The binder covers a largely helical face of a type II toxin-antitoxin system RelE/ParE family toxin from an unclassified Rhizobium, together with an adjoining patch of β-strand. The surface mixes nonpolar side chains with polar and charged ones, including several arginines. All structures and outcomes described here come from computational modelling and remain untested in the laboratory.

The target sequence, which may represent one domain of the protein, is: MKVVLTLKAASDLRAINDYISLTDPNAALSIVRRLRASMRALGDMPERFSVLPGYEETGLRRRVEGNHLIIYEISLGRVYIVHVVHGASDLEALLRGRGREQPSDGG

The starting design, an 81-residue minibinder, is: MKMSKKDMKKINKLIKKIEKVAEKYKDVPLTEEKRKFLDLLLDFKKIFEKALKSKDITPFILNSMALAKDLIKDFEELIKQ

Folding the sequences together gives this model.
Amino acid sequence: MKVVLTLKAASDLRAINDYISLTDPNAALSIVRRLRASMRALGDMPERFSVLPGYEETGLRRRVEGNHLIIYEISLGRVYIVHVVHGASDLEALLRGRGREQPSDGG
Amino acid sequence: MKMSKKDMKKINKLIKKIEKVAEKYKDVPLTEEKRKFLDLLLDFKKIFEKALKSKDITPFILNSMALAKDLIKDFEELIKQ
């Protein structure tokens, strides 16, 4: 299954590269490489990782890679990488806009 | 670290790929999201042009080259939809 980065995920990766290259440049190569490999590997059996807890109605899934979470969804025969975030990130704040666009408040 | 001639060729090749993508879609109506994605690719072009001037090859530049290569493919996949 093809794996495609959304704009938001591409921007996240750019920001991660900027930050780690500045703070720990020797680690930056391996960290970014591992993230890219973990995202591309989702093209194989993408259902093997759990739905995102608290966001089950969205269809969003997560994969842990080191200190990061890869947030993705499966749609139209493809894997879309939606976000790449640090594991301590406030997921509710990051994903609130997606949930707010749904017409139903039915929990 | 000093950029090798091999690294310069790779960077120039990536710059040219980004330029070709931008030219291909310059007159195509794009959604705001797709437009912003193209702008992200053009930001990588600026990063690479700066690296060619300084002739420094850093972990930042190496990762940026790998990311840009992936994102060019992802942009073209998103456009097909």
């Amino acid at each position: 299954m093809k794996v495609v980065l959304t704009l938001k995920a591409a921007s996240d990766l750019r920001a991660i590269n900027d930050y780690i290259s500045l703070t720990d440049p020797n680690a930056a190569l391996s960290i970014v490489r591992r993230l890219r490999a973990s995202m591309r590997a989702l093209g194989d059996m993408p259902e093997r990782f759990s739905v995102l807890p608290g966001y089950e109605e969205t269809g969003l899934r997560r994969r842990v890679e080191g200190n990061h979470l890869i947030i993705y969804e499966i749609s139209l025969g493809r894997v879309y990488i939606v976000h790449v975030v640090h594991g301590a990130s406030d997921l509710e704040a990051l994903l609130r806009g997606r949930g707010r666009e749904q017409p139903s408040d039915g929990g | 670290m000093k950029m090798s001639k091999k690294d310069m060729k790779k960077i120039n090749k990536l710059i040219k790929k980004i330029e070709k993508v931008a030219e291909k879609y310059k007159d195509v109506p794009l959604t705001e999201e797709k437009r912003k994605f193209l702008d992200l690719l053009l930001d990588f072009k600026k990063i690479f042009e700066k690296a060619l001037k300084s002739k420094d090859i850093t972990p930042f530049i190496l990762n940026s080259m790998a990311l840009a290569k992936d994102l060019i493919k992802d942009f073209e996949e998103l456009i097909k939809q």

The binder meets the target through its second and third helices. Helix 2 lies along target residues T6, L7, A10 and R14. Helix 3 runs from the target's N17, S21 and L29, past L13 and R36, to the strand residues V4 and L5. Each mutation is made in the binder and compared with the baseline, meaning the best design so far, which is initially the starting design.

The mutant Q81N shortens the binder's C-terminal residue, a loop glutamine that hydrogen-bonds to Y80 of the target. The modelled interface is essentially unchanged, and the baseline stays as it is. The asparagine loses that bond and only grazes the target's R78. Farther away, binder N63 trades its hydrogen bond to target N17 for bonds to S21 and the backbone of P25. The terminal bond to Y80 appears dispensable, as might be expected at a mobile chain end.

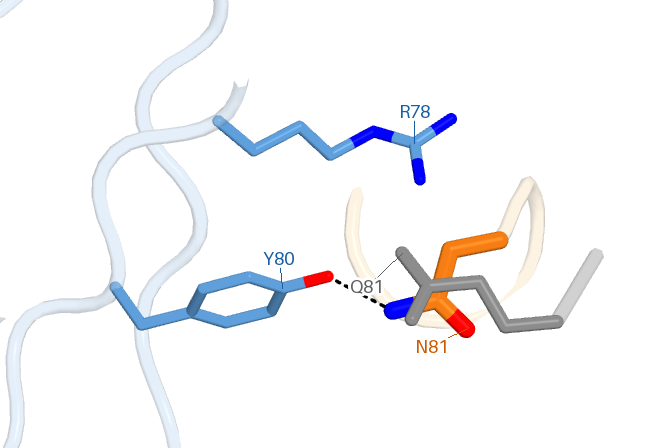
Q81N is shown near target R78 and Y80, with the old side chain in gray, the new one in orange and the target's residues in blue. Each close-up shows one of several predicted models, with close polar atoms joined by dashes; the text follows the consensus of the predictions, so the two can differ.

A66E places an acidic side chain on helix 3, where the alanine makes only marginal contact with target R36. Here the modelled interface improves, and the mutant becomes the baseline. The glutamate lies against target R33 and forms a salt bridge with it, while binder D74 gains a salt bridge to target R36. Binder N63 switches partners as it does in Q81N, where the switch brings no benefit. The likelier source of the gain is therefore the added negative charge, which reaches an arginine that alanine cannot engage.

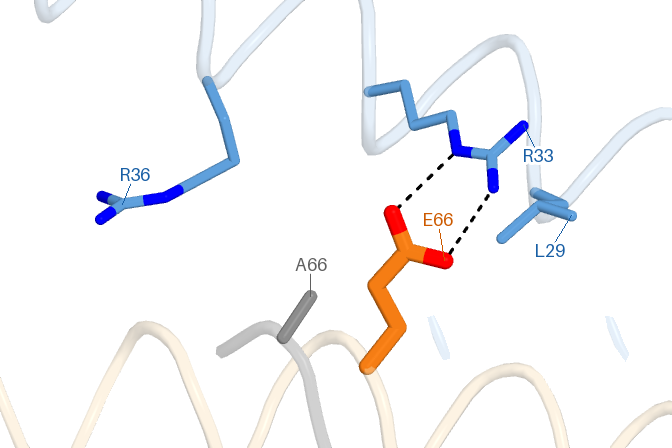
A66E is shown with target residues L29, R33 and R36.

L67I exchanges one aliphatic isomer for another in the middle of helix 3, where the leucine rests against target L13 and N17. The modelled interface deteriorates sharply, so the leucine is kept. Isoleucine still reaches L13 but touches target V32 in place of N17. Binder N63 loses its hydrogen bonds to target S21 and P25, and binder F37 loses contact with target A10. Isoleucine branches closer to the backbone than leucine does, and that difference in shape probably disturbs how both helices sit on the target.

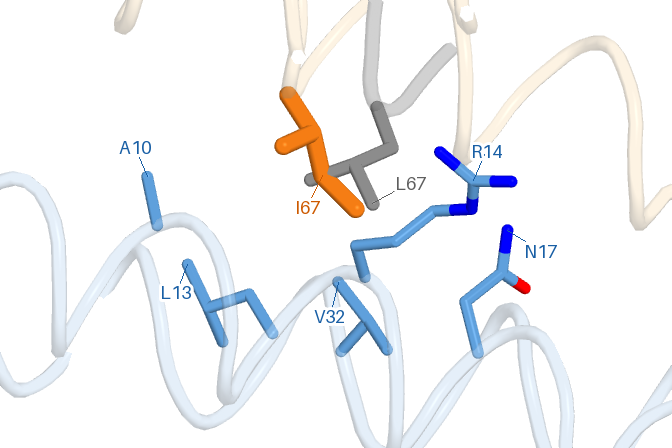
L67I is shown with target residues A10, L13, R14, N17 and V32.

On helix 2, K36Y replaces a lysine that lies against the target's L7. A large deterioration of the modelled interface follows, and the mutation is discarded. The binder cannot be placed on the target with any confidence, so there are no reliable new contacts to interpret. Tyrosine removes a positive charge and substitutes a rigid ring for a flexible chain, and either change could be responsible.

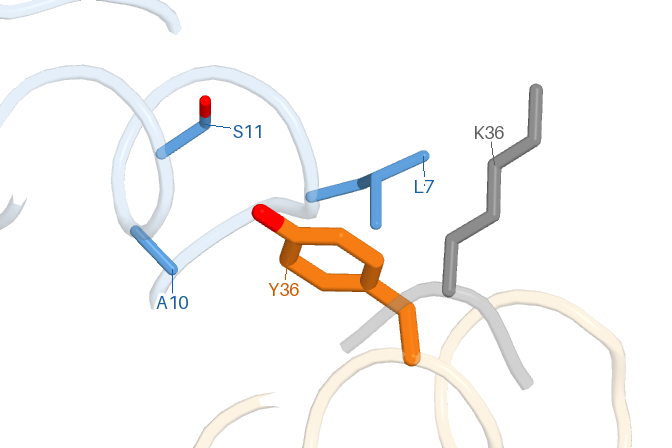
K36Y is shown with target residues L7, A10 and S11.

F60L turns an aromatic residue near the start of helix 3 into an aliphatic one. In the baseline, the phenylalanine contacts target D18 and S21. The modelled interface improves, and the baseline now carries A66E/F60L. Leucine touches the same target residues, so the contacts alone do not explain the gain. One possibility is that a smaller side chain fits more comfortably than a phenyl ring against this rather polar stretch of helix.

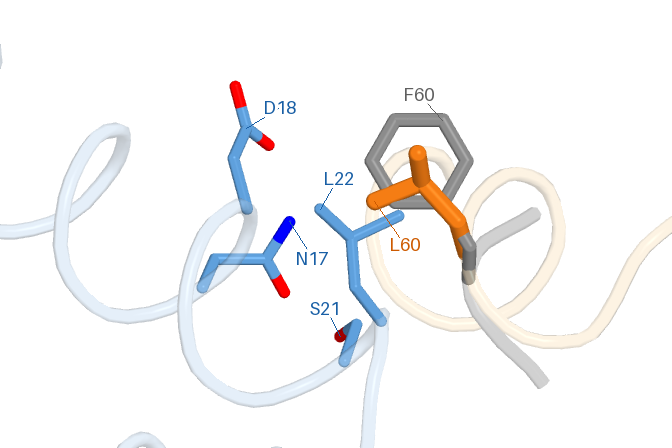
F60L is shown with target residues N17, D18, S21 and L22.

F37W enlarges a helix 2 phenylalanine that sits against T6, L7 and A10 of the target. With this substitution the modelled interface deteriorates, and the baseline is retained. Tryptophan keeps those contacts and extends to target L5. Elsewhere, however, binder L67 loses contact with target R14, binder D43 loses its salt bridge to the same arginine, and binder N63 loses its bond to the target's P25 backbone. The larger ring may be accommodated only at the expense of the fit in other places, a reminder that touching more of the target need not help.

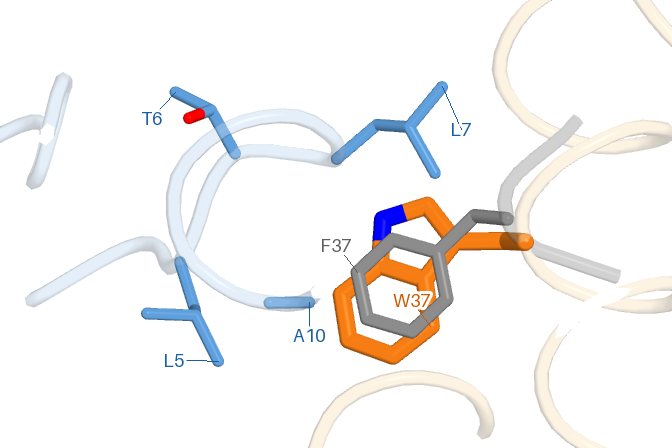
F37W is shown with target residues L5, T6, L7 and A10.

S64T adds a methyl group to a helix 3 serine that hydrogen-bonds to target N17. The modelled interface neither improves nor deteriorates appreciably, and serine remains in the baseline. Threonine makes the same hydrogen bond. The hydroxyl shared by the two residues presumably does the work, with the methyl group tolerated but adding nothing evident.

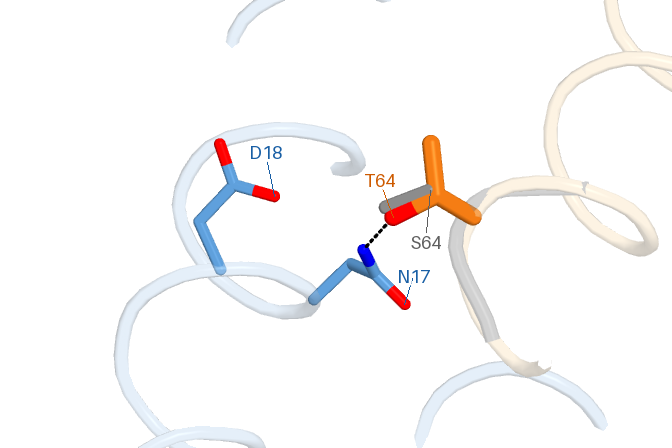
S64T is shown with target residues N17 and D18.

D70N neutralizes a helix 3 aspartate that lies against target R36 and forms a salt bridge with it. Little changes in the modelled interface, and the mutation is not adopted. Asparagine stays in contact with the arginine but cannot form the ion pair. That pair seems to contribute little, perhaps because binder D74 also supplies a negative charge to target R36.

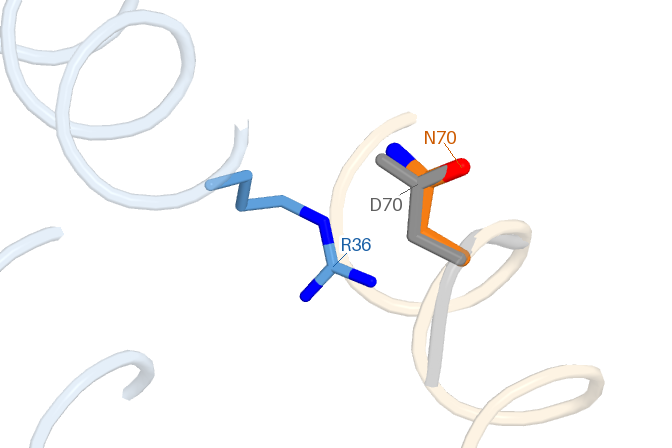
D70N is shown with target residue R36.

K36Y is next made on the A66E/F60L baseline, in which the lysine still contacts target L7. The modelled interface deteriorates markedly, and the lysine is again kept. This time a pose is obtained, with the tyrosine against L7. Binder E33, a helical turn away, loses its hydrogen bond to the backbone of that leucine, and binder N63 loses its bonds to target S21 and P25. The ring may displace the binder slightly, although the loss of charge cannot be excluded as a cause. Similar outcomes in both backgrounds suggest that tyrosine is poorly suited to this position.

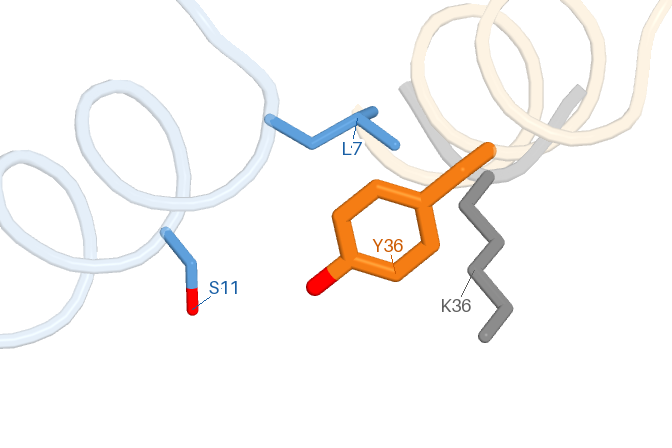
K36Y on the A66E/F60L baseline is shown with target residues L7 and S11.

L40F introduces an aromatic ring on helix 2, in place of a leucine that contacts target A10 and R14. The result is a modelled interface on a par with the baseline, which is left unchanged. Phenylalanine preserves both contacts and also reaches target L7 and S11, while the salt bridge from binder D43 to target R14 disappears. The site apparently has room for a larger nonpolar group, but the wider coverage brings no net advantage.

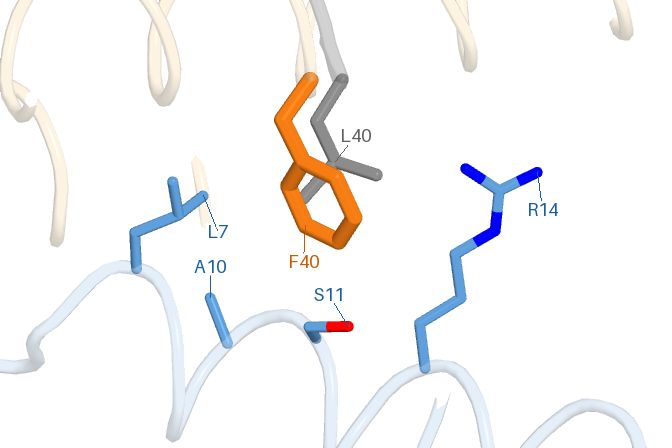
L40F is shown with target residues L7, A10, S11 and R14.

L40E puts a negative charge at the same position, replacing the leucine that lies over target A10 and R14. The modelled interface deteriorates severely, and the mutant is set aside. Glutamate forms a salt bridge with target R14 and a hydrogen bond to target S11, yet it gives up the nonpolar contact with A10. Since leucine and phenylalanine both serve here, the position probably needs hydrophobic packing. A carboxylate is costly to remove from water, and its new polar bonds may not repay that cost.

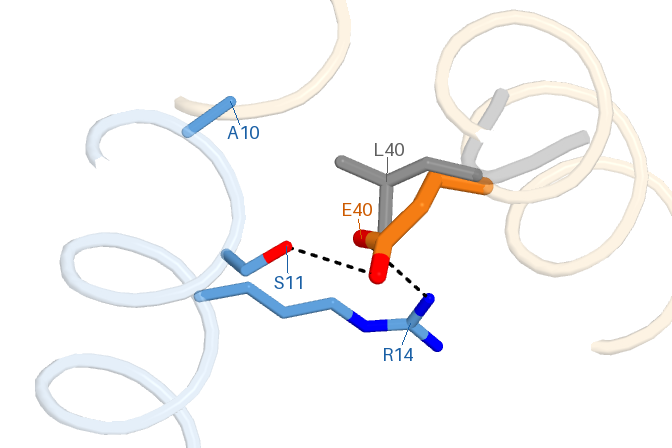
L40E is shown with target residues A10, S11 and R14.

E66D shortens by one methylene the glutamate that pairs with target R33. This causes the modelled interface to deteriorate, so glutamate is carried forward. Aspartate still forms the salt bridge and also touches target L29, which shows that the presence of an ion pair is not the whole explanation. The longer glutamate may meet the arginine with better geometry while holding its charge away from the leucine. It is also generally more favorable than aspartate within a helix.

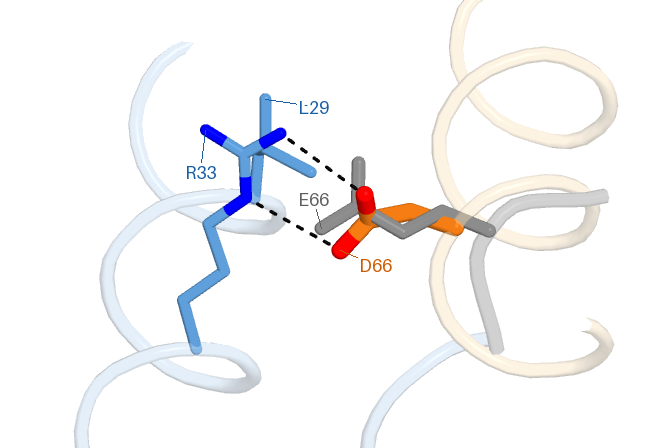
E66D is shown with target residues L29 and R33.

F44Y adds a hydroxyl to the helix 2 phenylalanine that rests against target R14. The modelled interface holds steady, and so does the baseline. Tyrosine keeps the contact without gaining a hydrogen bond to the target, and binder L40 loses its own contact with R14. Either aromatic ring can lie along an arginine side chain, which probably accounts for their similar behavior.

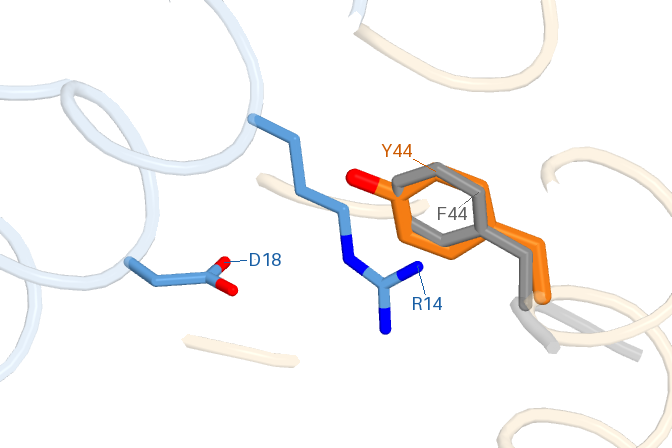
F44Y is shown with target residues R14 and D18.

L60I changes the branching of the leucine that contacts target D18 and S21. No appreciable difference appears in the modelled interface, and leucine is retained. Isoleucine keeps the contact with S21 and touches target L22 in place of D18. In contrast to binder position 67, this site accepts either isomer, consistent with a preference for moderate aliphatic size over a precise shape.

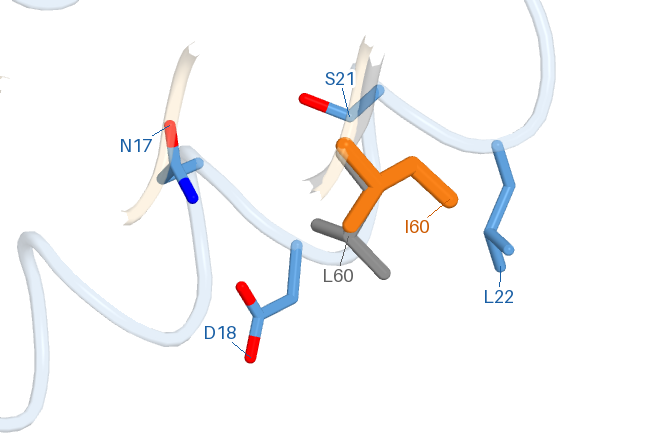
L60I is shown with target residues N17, D18, S21 and L22.

D70G removes the side chain of the aspartate that contacts and pairs with target R36. The modelled interface remains about level with the baseline, and the mutation is not carried forward. The arginine now hydrogen-bonds to the binder's backbone at the glycine. Together with D70N, this suggests that neither the charge nor the bulk of this side chain is important, although glycine generally makes a helix less stable.

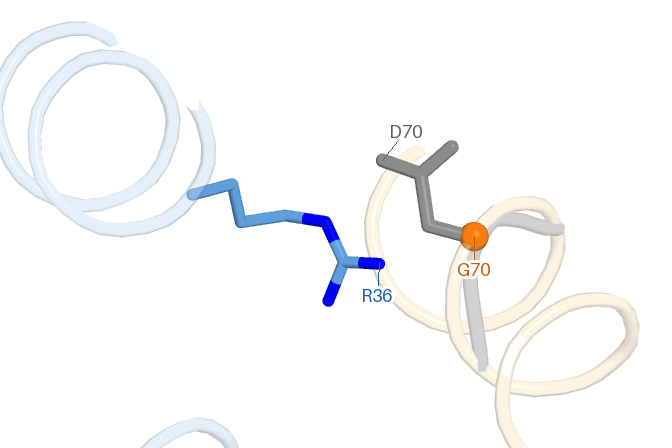
D70G is shown with target residue R36.

L71W places a bulky aromatic group on helix 3, where the leucine contacts target A10. The modelled interface deteriorates substantially, and the baseline stands. Tryptophan touches target A10 and L13, but the whole binder shifts. On helix 2, K36 loses contact with target L7, L40 loses contact with target A10, and E33 hydrogen-bonds to target S11 in place of the L7 backbone. Both binder helices converge on that small alanine, and the indole probably needs more room than the space between them allows.

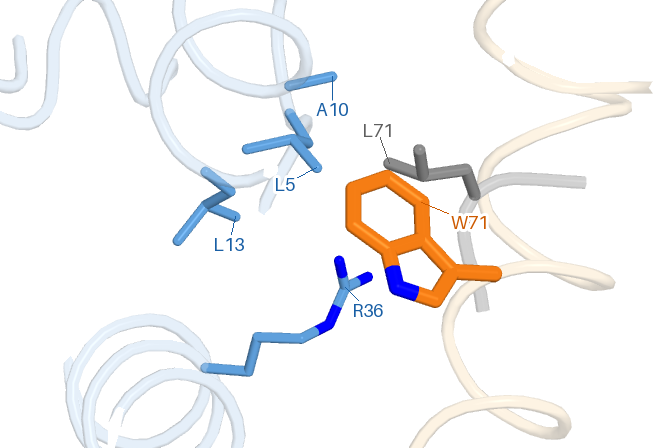
L71W is shown with target residues L5, A10, L13 and R36.

The best design overall is A66E/F60L. Its modelled interface is greatly improved over that of the starting design and is predicted with confidence.

Its sequence is: MKMSKKDMKKINKLIKKIEKVAEKYKDVPLTEEKRKFLDLLLDFKKIFEKALKSKDITPLILNSMELAKDLIKDFEELIKQ

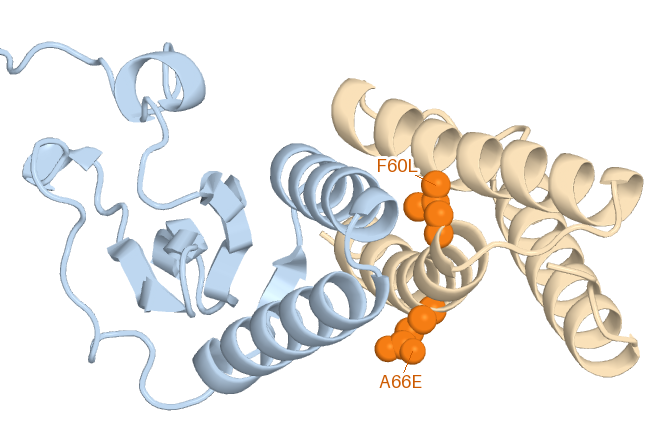
The whole final complex is shown with the target in pale blue, the binder in pale orange and the side chains that differ from the start as orange spheres.

For this target, the predictions favor a closely fitted nonpolar center over L7, A10 and L13. On the binder, this means phenylalanine at position 37, leucines at 67 and 71, and leucine or phenylalanine at 40, with lysine at 36 alongside. Toward the edges, they favor leucine or isoleucine at binder position 60, near target S21, and a glutamate at 66 to pair with target R33. Serine or threonine at binder position 64 supplies a hydrogen bond to target N17, and either phenylalanine or tyrosine at 44 lies against target R14. Binder positions 70 and 81 tolerate the substitutions examined.

The predictions disfavor tryptophan at binder positions 37 and 71, tyrosine at 36, isoleucine at 67, aspartate at 66 and glutamate at 40. Although the target offers several arginines, an acidic residue appears most useful where it reaches one that is not yet engaged, and it should not come at the expense of the nonpolar packing.